User: The target is a type II toxin-antitoxin system RelE family toxin from Dyadobacter.
Target sequence: MYKIIIGRSALKELEEVPKVSRLKIISKIDELAIEPRPSGVKKLQSSSNSYRVRVGNYRVIYQIEDLKLIVNIIKVADRKEVYRKR
Starting nanobody: QVQLQESGGGLVQAGGSLRLSCTASGRTLSNFTLGWFRQAPGKEREFVATVFWAVDFTDYADSVKGRFTISRDNAKNTVYLQMNSLKPEDTAVYYCAARDSFAGGRPNSFDYWGQGTQVTVSS

A model of the two together, with the target as the first chain:
């Protein structure tokens, strides 16, 4: 089971998200403690341990530290604001 | 199977305080996302507060933020809602709800509900 750490920047982003979406996003983040690589996750080429999941109109970017059993939540952004990857 | 039982409702004057409790039986709540909802007569049930399982985060409806506090005591298998500065608009049946964080349902979908406890705030 992974420990969830929400970065200071991601926490501020969550506070600005509309309530309904915020609840959905945090519920998804809770699930990462059990399964950090859920169905539909995208591994990001920017690093060896960065991932992205979609929650409605939002993206959650995070890193997995398997040896420490840690998931670090890095960014929460509207899909229009998230880097597009080819 | 989880059964939820609310208590602590009642009649209170505006500006007063109440603390609601919700105790579970059947399973421990330690792996559950917990919430409080309310429903006034003739209105749809509305979200009040939630506390999450793995993430250290609580969230509130705008109408109660700063006045209500959700908390959990996993040793007592209980979730609380401390309600301060109560207003007549807070009058409703309050429901405790739980979601098994491991069950994989829809996000923000609560699977278990209590029978509700009436809160009445007089002016």
């Amino acid at each position: 089971m992974y420990k969830i750490i929400i970065g200071r920047s991601a926490l501020k982003e969550l506070e600005e998200v509309p309530k309904v979406s915020r609840l959905k996003i945090i519920s998804k983040i809770d699930e990462l403690a059990i399964e950090p690589r859920p169905s539909g996750v995208k591994k990001l080429q920017s690093s060896s341990n960065s991932y992205r999941v979609r929650v409605g109109n939002y993206r959650v970017i995070y890193q997995i530290e398997d040896l420490k059993l840690i998931v670090n939540i890095i960014k929460v952004a509207d899909r229009k604001e998230v880097y597009r990857k080819r | 199977q989880v059964q939820l039982q609310e208590s602590g409702g009642g009649l209170v004057q505006a500006g007063g305080s109440l603390r609601l409790s919700c105790t579970a039986s059947g399973r421990t709540l330690s792996n559950f996302t917990l919430g409080w909802f309310r429903q006034a007569p003739g209105k749809e049930r509305e979200f009040v507060a939630t506390v999450f399982w793995a993430v250290d985060f609580t969230d509130y409806a705008d109408s109660v933020k700063g006045r209500f506090t959700i908390s959990r005591d996993n040793a007592k298998n209980t979730v609380y809602l401390q309600m301060n500065s109560l207003k007549p608009e807070d009058t409703a049946v309050y429901y405790c709800a739980a979601r098994d964080s491991f069950a994989g349902g829809r996000p923000n979908s609560f699977d278990y509900w209590g029978q509700g406890t009436q809160v009445t705030v007089s002016s």

Reply: Every structure and outcome here is predicted, and none is measured.

User: Numbering the nanobody sequentially, take Asp59→Ser in CDR2 with Arg99→Trp and Asn108→Gly in CDR3. The starting template has no reliable pose, so their contacts are unknown. Do they hurt predicted binding?

Reply: Yes, they hurt it. The mutant also lacks a reliable pose, so the cause is unclear.

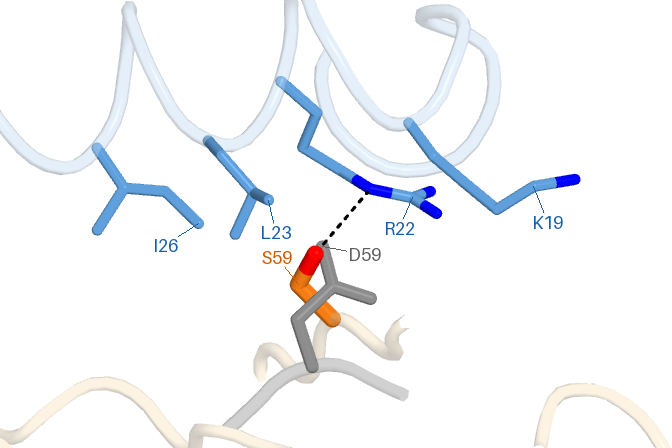
Asp59→Ser with target Lys19, Arg22, Leu23 and Ile26; close-ups show old side chains gray, new ones orange and target residues blue. Only one of the repeated predictions is pictured each time, with dashes for its possible hydrogen bonds; some don't hold up in repeat predictions, and the text doesn't count them.

User: Do Thr50→Phe and Trp53→Arg, in CDR2 and also without known contacts, reduce predicted affinity?

Reply: No, they leave it about the same. Docking stays uncertain, and the template is kept.

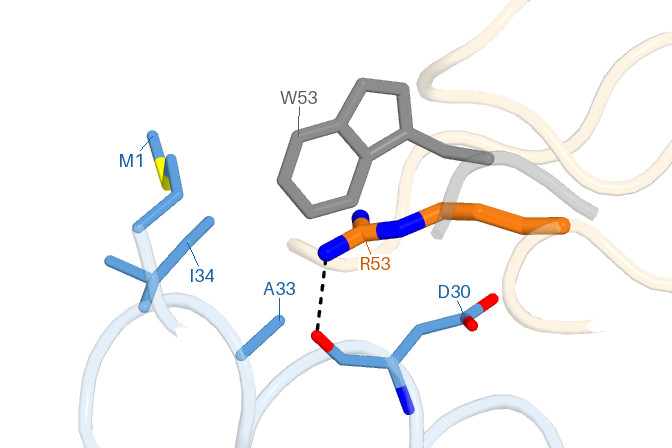
Trp53→Arg with target Met1, Asp30, Ala33 and Ile34.

User: What's the predicted effect of Val55→Asn in CDR2 with Asn108→Phe?

Reply: Negative. No trustworthy pose emerges to explain it.

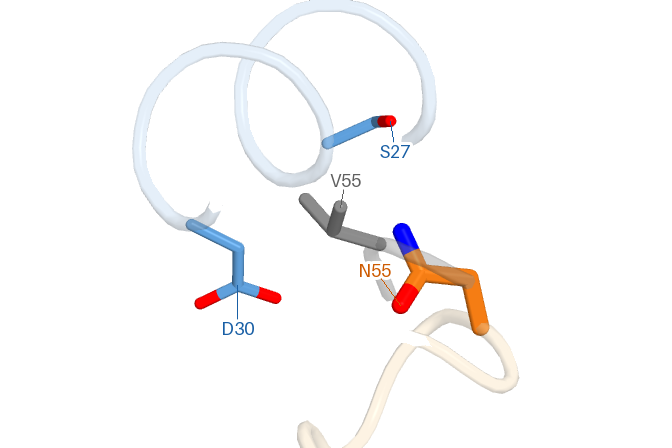
Val55→Asn with target Ser27 and Asp30, the old binder overlaid on the new pose.

User: Are Phe52→Ile and Val55→Arg, both in CDR2, likely to reinforce the interaction?

Reply: No, they likely undermine it, again without dependable contacts to interpret.

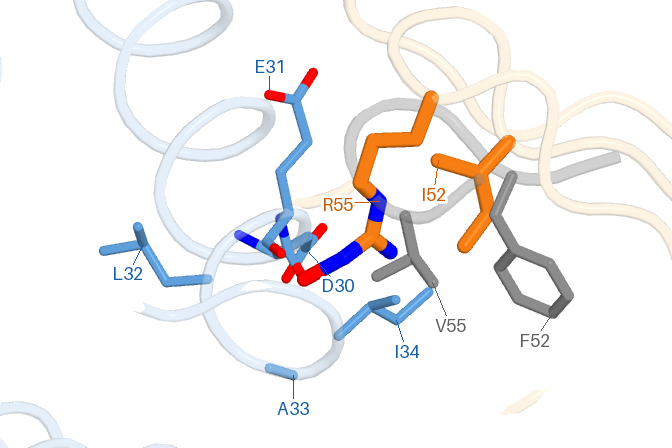
Val55→Arg and Phe52→Ile with target residues Asp30 through Ile34, the old binder overlaid on the new pose.

User: Does Val55→Ile alone hurt modelled binding?

Reply: Yes, it does. The pose remains unresolved, but an extra methylene here evidently doesn't help.

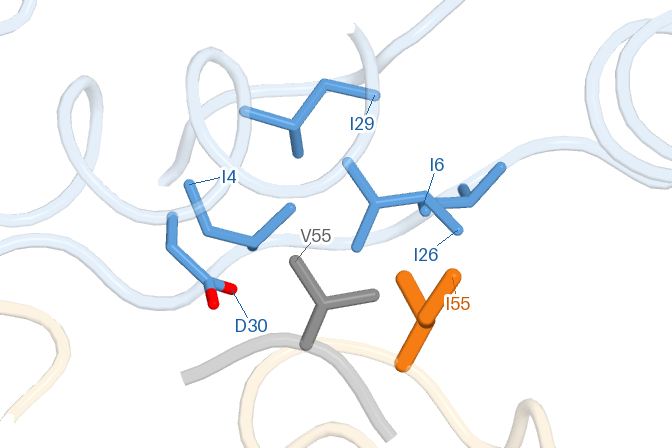
Val55→Ile with target Ile4, Ile6, Ile26, Ile29 and Asp30.

User: Neither Val55 nor CDR3's Phe102 has established contacts. Do Val55→Thr and Phe102→Gly reduce predicted affinity?

Reply: No, they raise it, and this mutant becomes the template. A confident pose appears, with Thr55 against the target's Ile4, Ile6 and Ile29, hydrogen bonding to its Asp30 through both backbone and side chain. Threonine keeps valine's branched shape and adds a hydroxyl, which plausibly suits a greasy patch beside an acid. Gly102 makes no steady contact, but removing the ring may relieve crowding, so neither substitution earns sole credit.

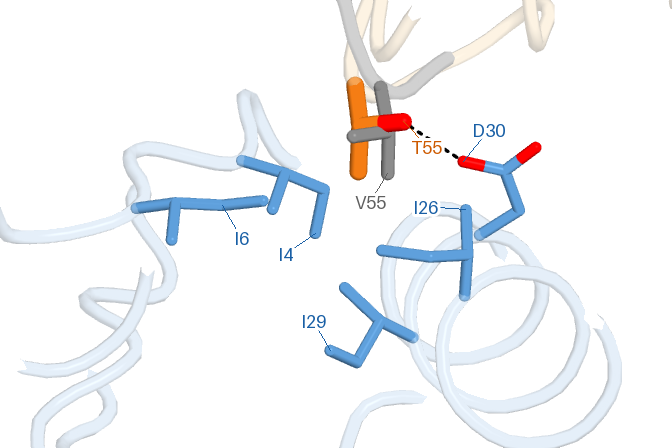
Val55→Thr with target Ile4, Ile6, Ile26, Ile29 and Asp30.

User: Thr33 in CDR1 only grazes the target's Asp30. What's the predicted effect of Thr33→Lys?

Reply: Strongly negative, and the pose becomes uncertain. Lysine could in principle pair with the acid, but it may be too long to fit or may disturb neighboring loops.

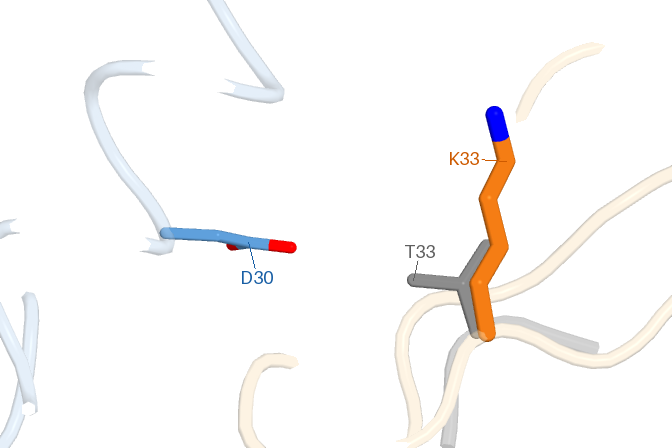
Thr33→Lys with target Asp30, the mutant overlaid on the template's pose.

User: Asp59 forms a salt bridge with the target's Arg22 and rests against Leu23, which the binder's Asn108 brushes. Are Asp59→Asn and Asn108→Ser likely to reinforce the interaction?

Reply: No, they likely undermine it severely, leaving no reliable pose. Losing a negative charge beside a basic patch is a plausible cause, though Ser108 may contribute.

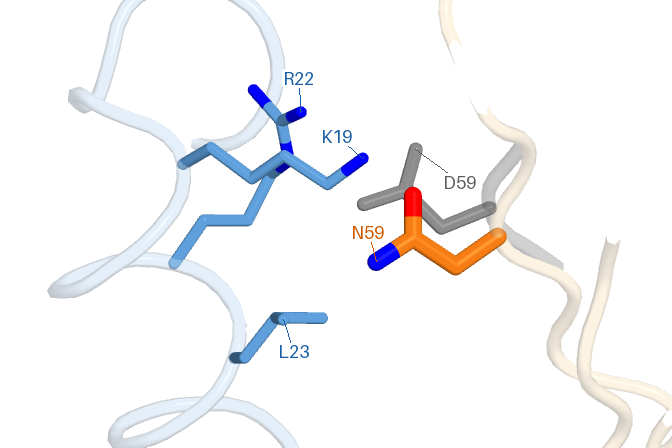
Asp59→Asn with target Lys19, Arg22 and Leu23, the mutant overlaid on the template's pose.

User: Take Asn31→Thr in CDR1 with Ala103→Ser and Asn108→Gly in CDR3. Only Asn108 touches the target, lightly at Leu23. Do they hurt predicted binding?

Reply: No, they help, and all three join the template. Thr31 just reaches the target's Met1, while Ser103 and Gly108 have no steady partners. These contacts don't explain the gain.

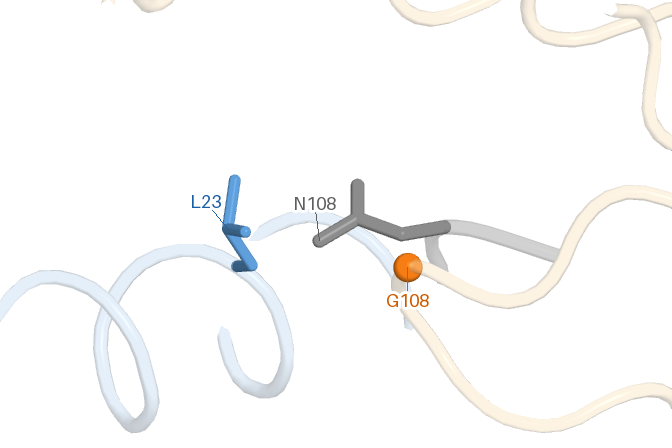
Asn108→Gly with target Leu23.

User: Asp56 in CDR2 and Gly105 in CDR3 have no consistent contacts. Do Asp56→Met and Gly105→Thr reduce predicted affinity?

Reply: No, they raise it, and both are carried forward. Met56 has no steady partner, and Thr105 skims the target's Leu23. Elsewhere, Gly102 gains a backbone hydrogen bond to the target's Ser27, and Asp59 trades its Arg22 salt bridge for packing against Lys19. Thr55 sits against the target's Ile29, while Pro107 leaves its Lys24. The benefit may come indirectly, from the loops settling differently.

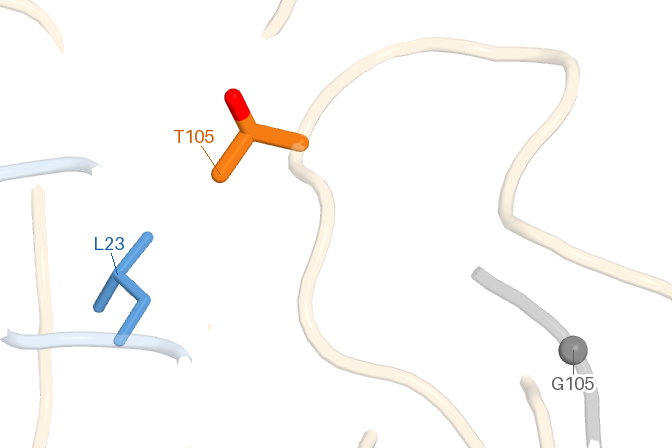
Gly105→Thr with target Leu23, the old binder overlaid on the new pose.

User: Phe52 lies across the target's Leu23, Ile26, Ser27 and Asp30, and Gly102's backbone bonds to Ser27. What's the predicted effect of Phe52→Glu with Gly102→Glu?

Reply: Sharply negative, with no convincing pose. Glu52 would put a charge against hydrophobic residues and near the target's Asp30, while Glu102 may crowd a close backbone approach. Either could be responsible.

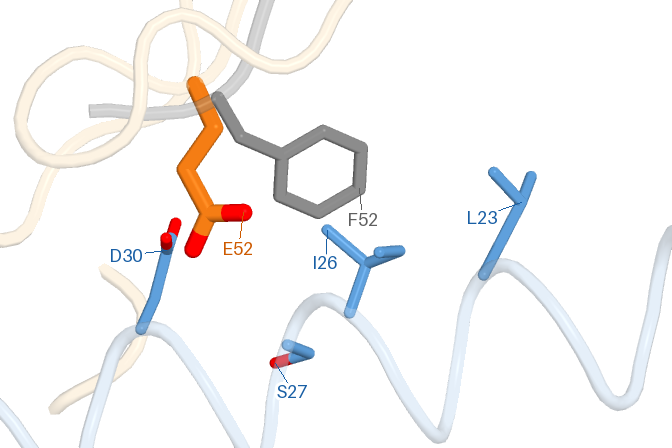
Phe52→Glu with target Leu23, Ile26, Ser27 and Asp30, the mutant overlaid on the template's pose.

User: Phe57 in CDR2 leans on the target's Arg22 and Ile26, and Gly102 has its Ser27 bond. Are Phe57→Tyr and Gly102→Phe likely to reinforce the interaction?

Reply: No, they likely undermine it badly, and docking becomes unreliable. A ring at 102 may not fit so near the target's helix, but this pair alone can't establish that.

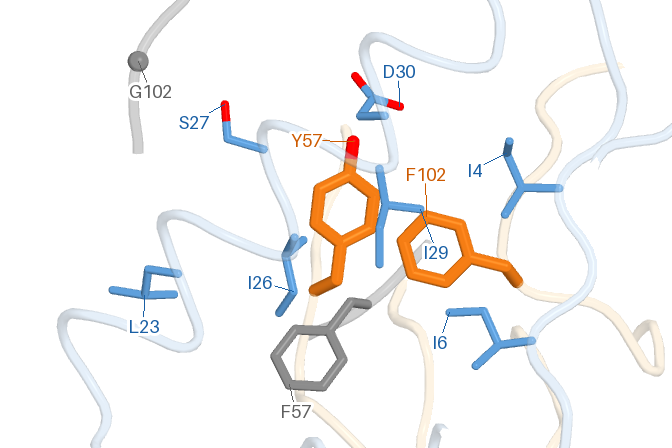
Phe57→Tyr and Gly102→Phe with target Ile4, Ile6, Leu23, Ile26, Ser27, Ile29 and Asp30.

User: Does Phe57→Tyr by itself hurt predicted binding?

Reply: No, it helps, and Tyr57 enters the template. It packs against the target's Leu23 and Ile26 and hydrogen bonds with Glu15 and Arg22. Tyrosine probably suits this boundary because its ring covers hydrophobic surface while its hydroxyl reaches charged neighbors. That points to Phe102 as the previous mutant's problem.

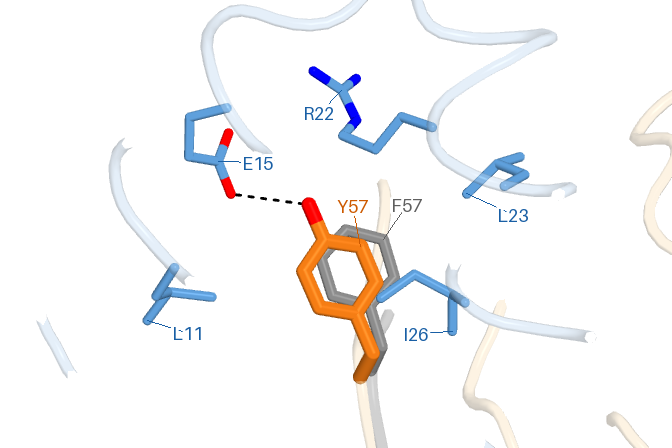
Phe57→Tyr with target Leu11, Glu15, Arg22, Leu23 and Ile26.

User: Ala54 in CDR2 touches the target's Asp30 and bonds to it through the backbone. Asp59 now forms a salt bridge with the target's Lys19 and contacts Leu23. Do Ala54→Val and Asp59→Met reduce predicted affinity?

Reply: Yes, greatly, although a pose survives. Val54 keeps its Asp30 contacts and adds the target's Ile4 and Ala33. Met59 lies against Lys19, Arg22 and Leu23 but cannot form a salt bridge, and the binder's Asp62 pairs with Lys19 instead. Tyr57 gains packing on the target's Arg22, but Tyr57 and Ser103 lose Leu23, and Thr55 loses Ile29. The added bulk may displace better contacts, or the charge at 59 may be missed.

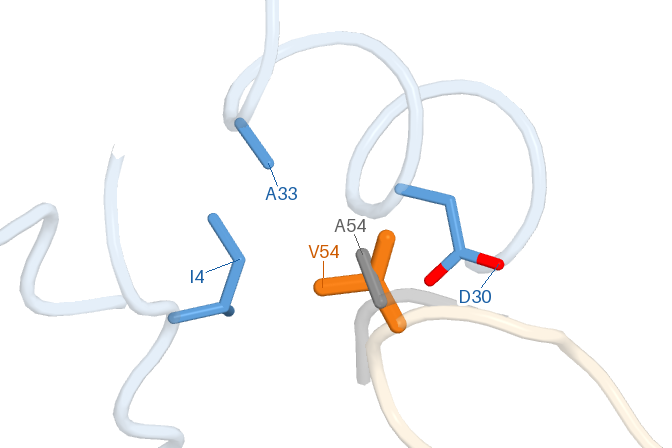
Ala54→Val with target Ile4, Asp30 and Ala33.

User: Phe52 and Tyr57 both cover the target's Leu23 and Ile26, and Tyr57 bonds to Glu15 and Arg22. What's the predicted effect of Phe52→Ile with Tyr57→Trp?

Reply: Heavily negative, with no dependable pose. Isoleucine lacks the flat ring, and tryptophan is larger and lacks the hydroxyl. Hydrophobicity alone seems insufficient, though the two effects can't be separated.

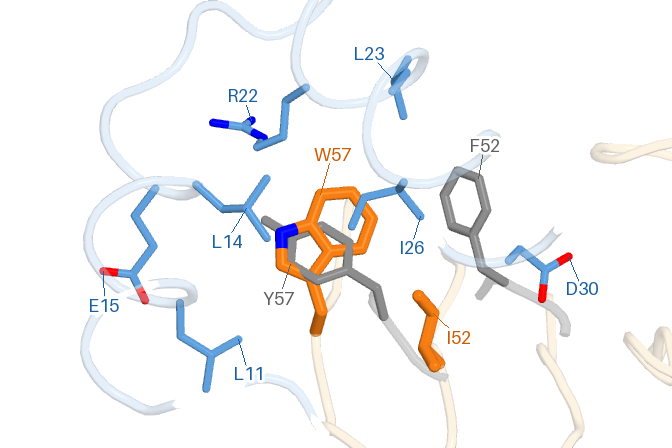
Tyr57→Trp and Phe52→Ile with target Leu11, Leu14, Glu15, Arg22, Leu23, Ile26 and Asp30.

User: Thr33, Phe52 and Thr55 all meet the target's Asp30: Thr33 faintly, Phe52 by packing, and Thr55 by hydrogen bonds while nestling among isoleucines. Are Thr33→Asn, Phe52→Gly and Thr55→Leu likely to reinforce the interaction?

Reply: No, they likely undermine it greatly, and no credible pose remains. Glycine removes the ring's packing and leucine removes a hydrogen-bonding hydroxyl. Both could matter, as could Asn33.

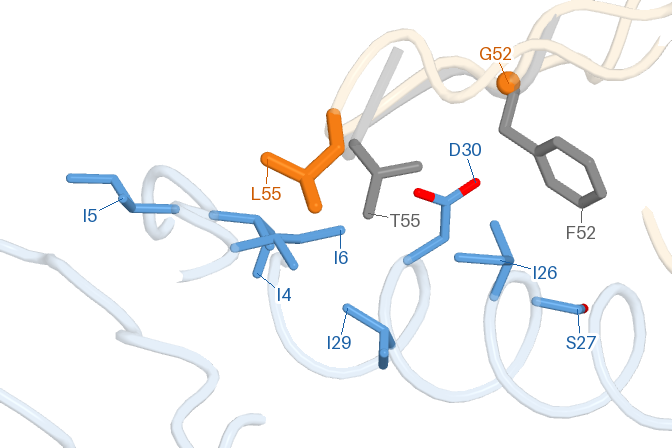
Thr55→Leu and Phe52→Gly with target Ile4, Ile5, Ile6, Ile26, Ser27, Ile29 and Asp30, the mutant overlaid on the template's pose.

User: Which design is best overall, and what does this target want?

Reply: The template carrying Asn31→Thr, Val55→Thr, Asp56→Met, Phe57→Tyr, Phe102→Gly, Ala103→Ser, Gly105→Thr and Asn108→Gly is predicted to bind far better than the start.

Final sequence: QVQLQESGGGLVQAGGSLRLSCTASGRTLSTFTLGWFRQAPGKEREFVATVFWATMYTDYADSVKGRFTISRDNAKNTVYLQMNSLKPEDTAVYYCAARDSGSGTRPGSFDYWGQGTQVTVSS

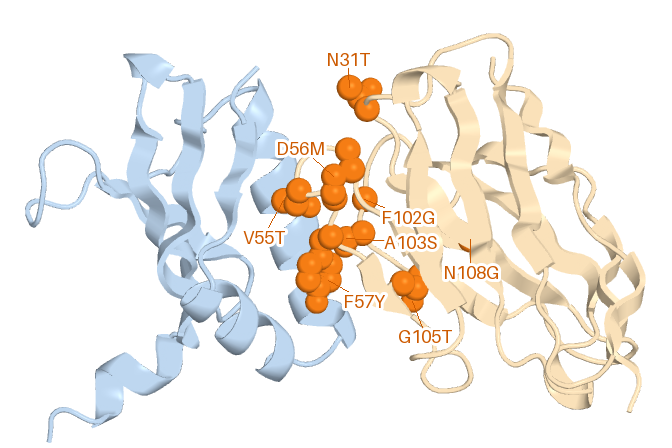
The final complex, with the target pale blue, the binder pale orange and side chains that differ from the start as orange spheres.

The predictions favor an interface carried by CDR2. The target's Asp30 takes backbone hydrogen bonds from Trp53, Ala54 and Thr55, plus one from Thr55's hydroxyl. Position 55 suits a compact, partly polar residue against the target's Ile4, Ile6 and Ile29, and Trp53 covers its Ala33 and Ile34. The target's Leu23 and Ile26 favor aromatic rings, phenylalanine at 52 and tyrosine at 57, the latter also bonding to Glu15 and Arg22. An acid at 59 complements the target's Lys19. In CDR3, small residues let Gly102 bond to the target's Ser27 and Ser103 rest on Leu23 and Lys24.

The predictions disfavor lysine at 33 and bulk at 102. On weaker evidence from combined substitutions, they also argue against losing the ring at 52, enlarging 54, 55 or 57, and neutralizing 59.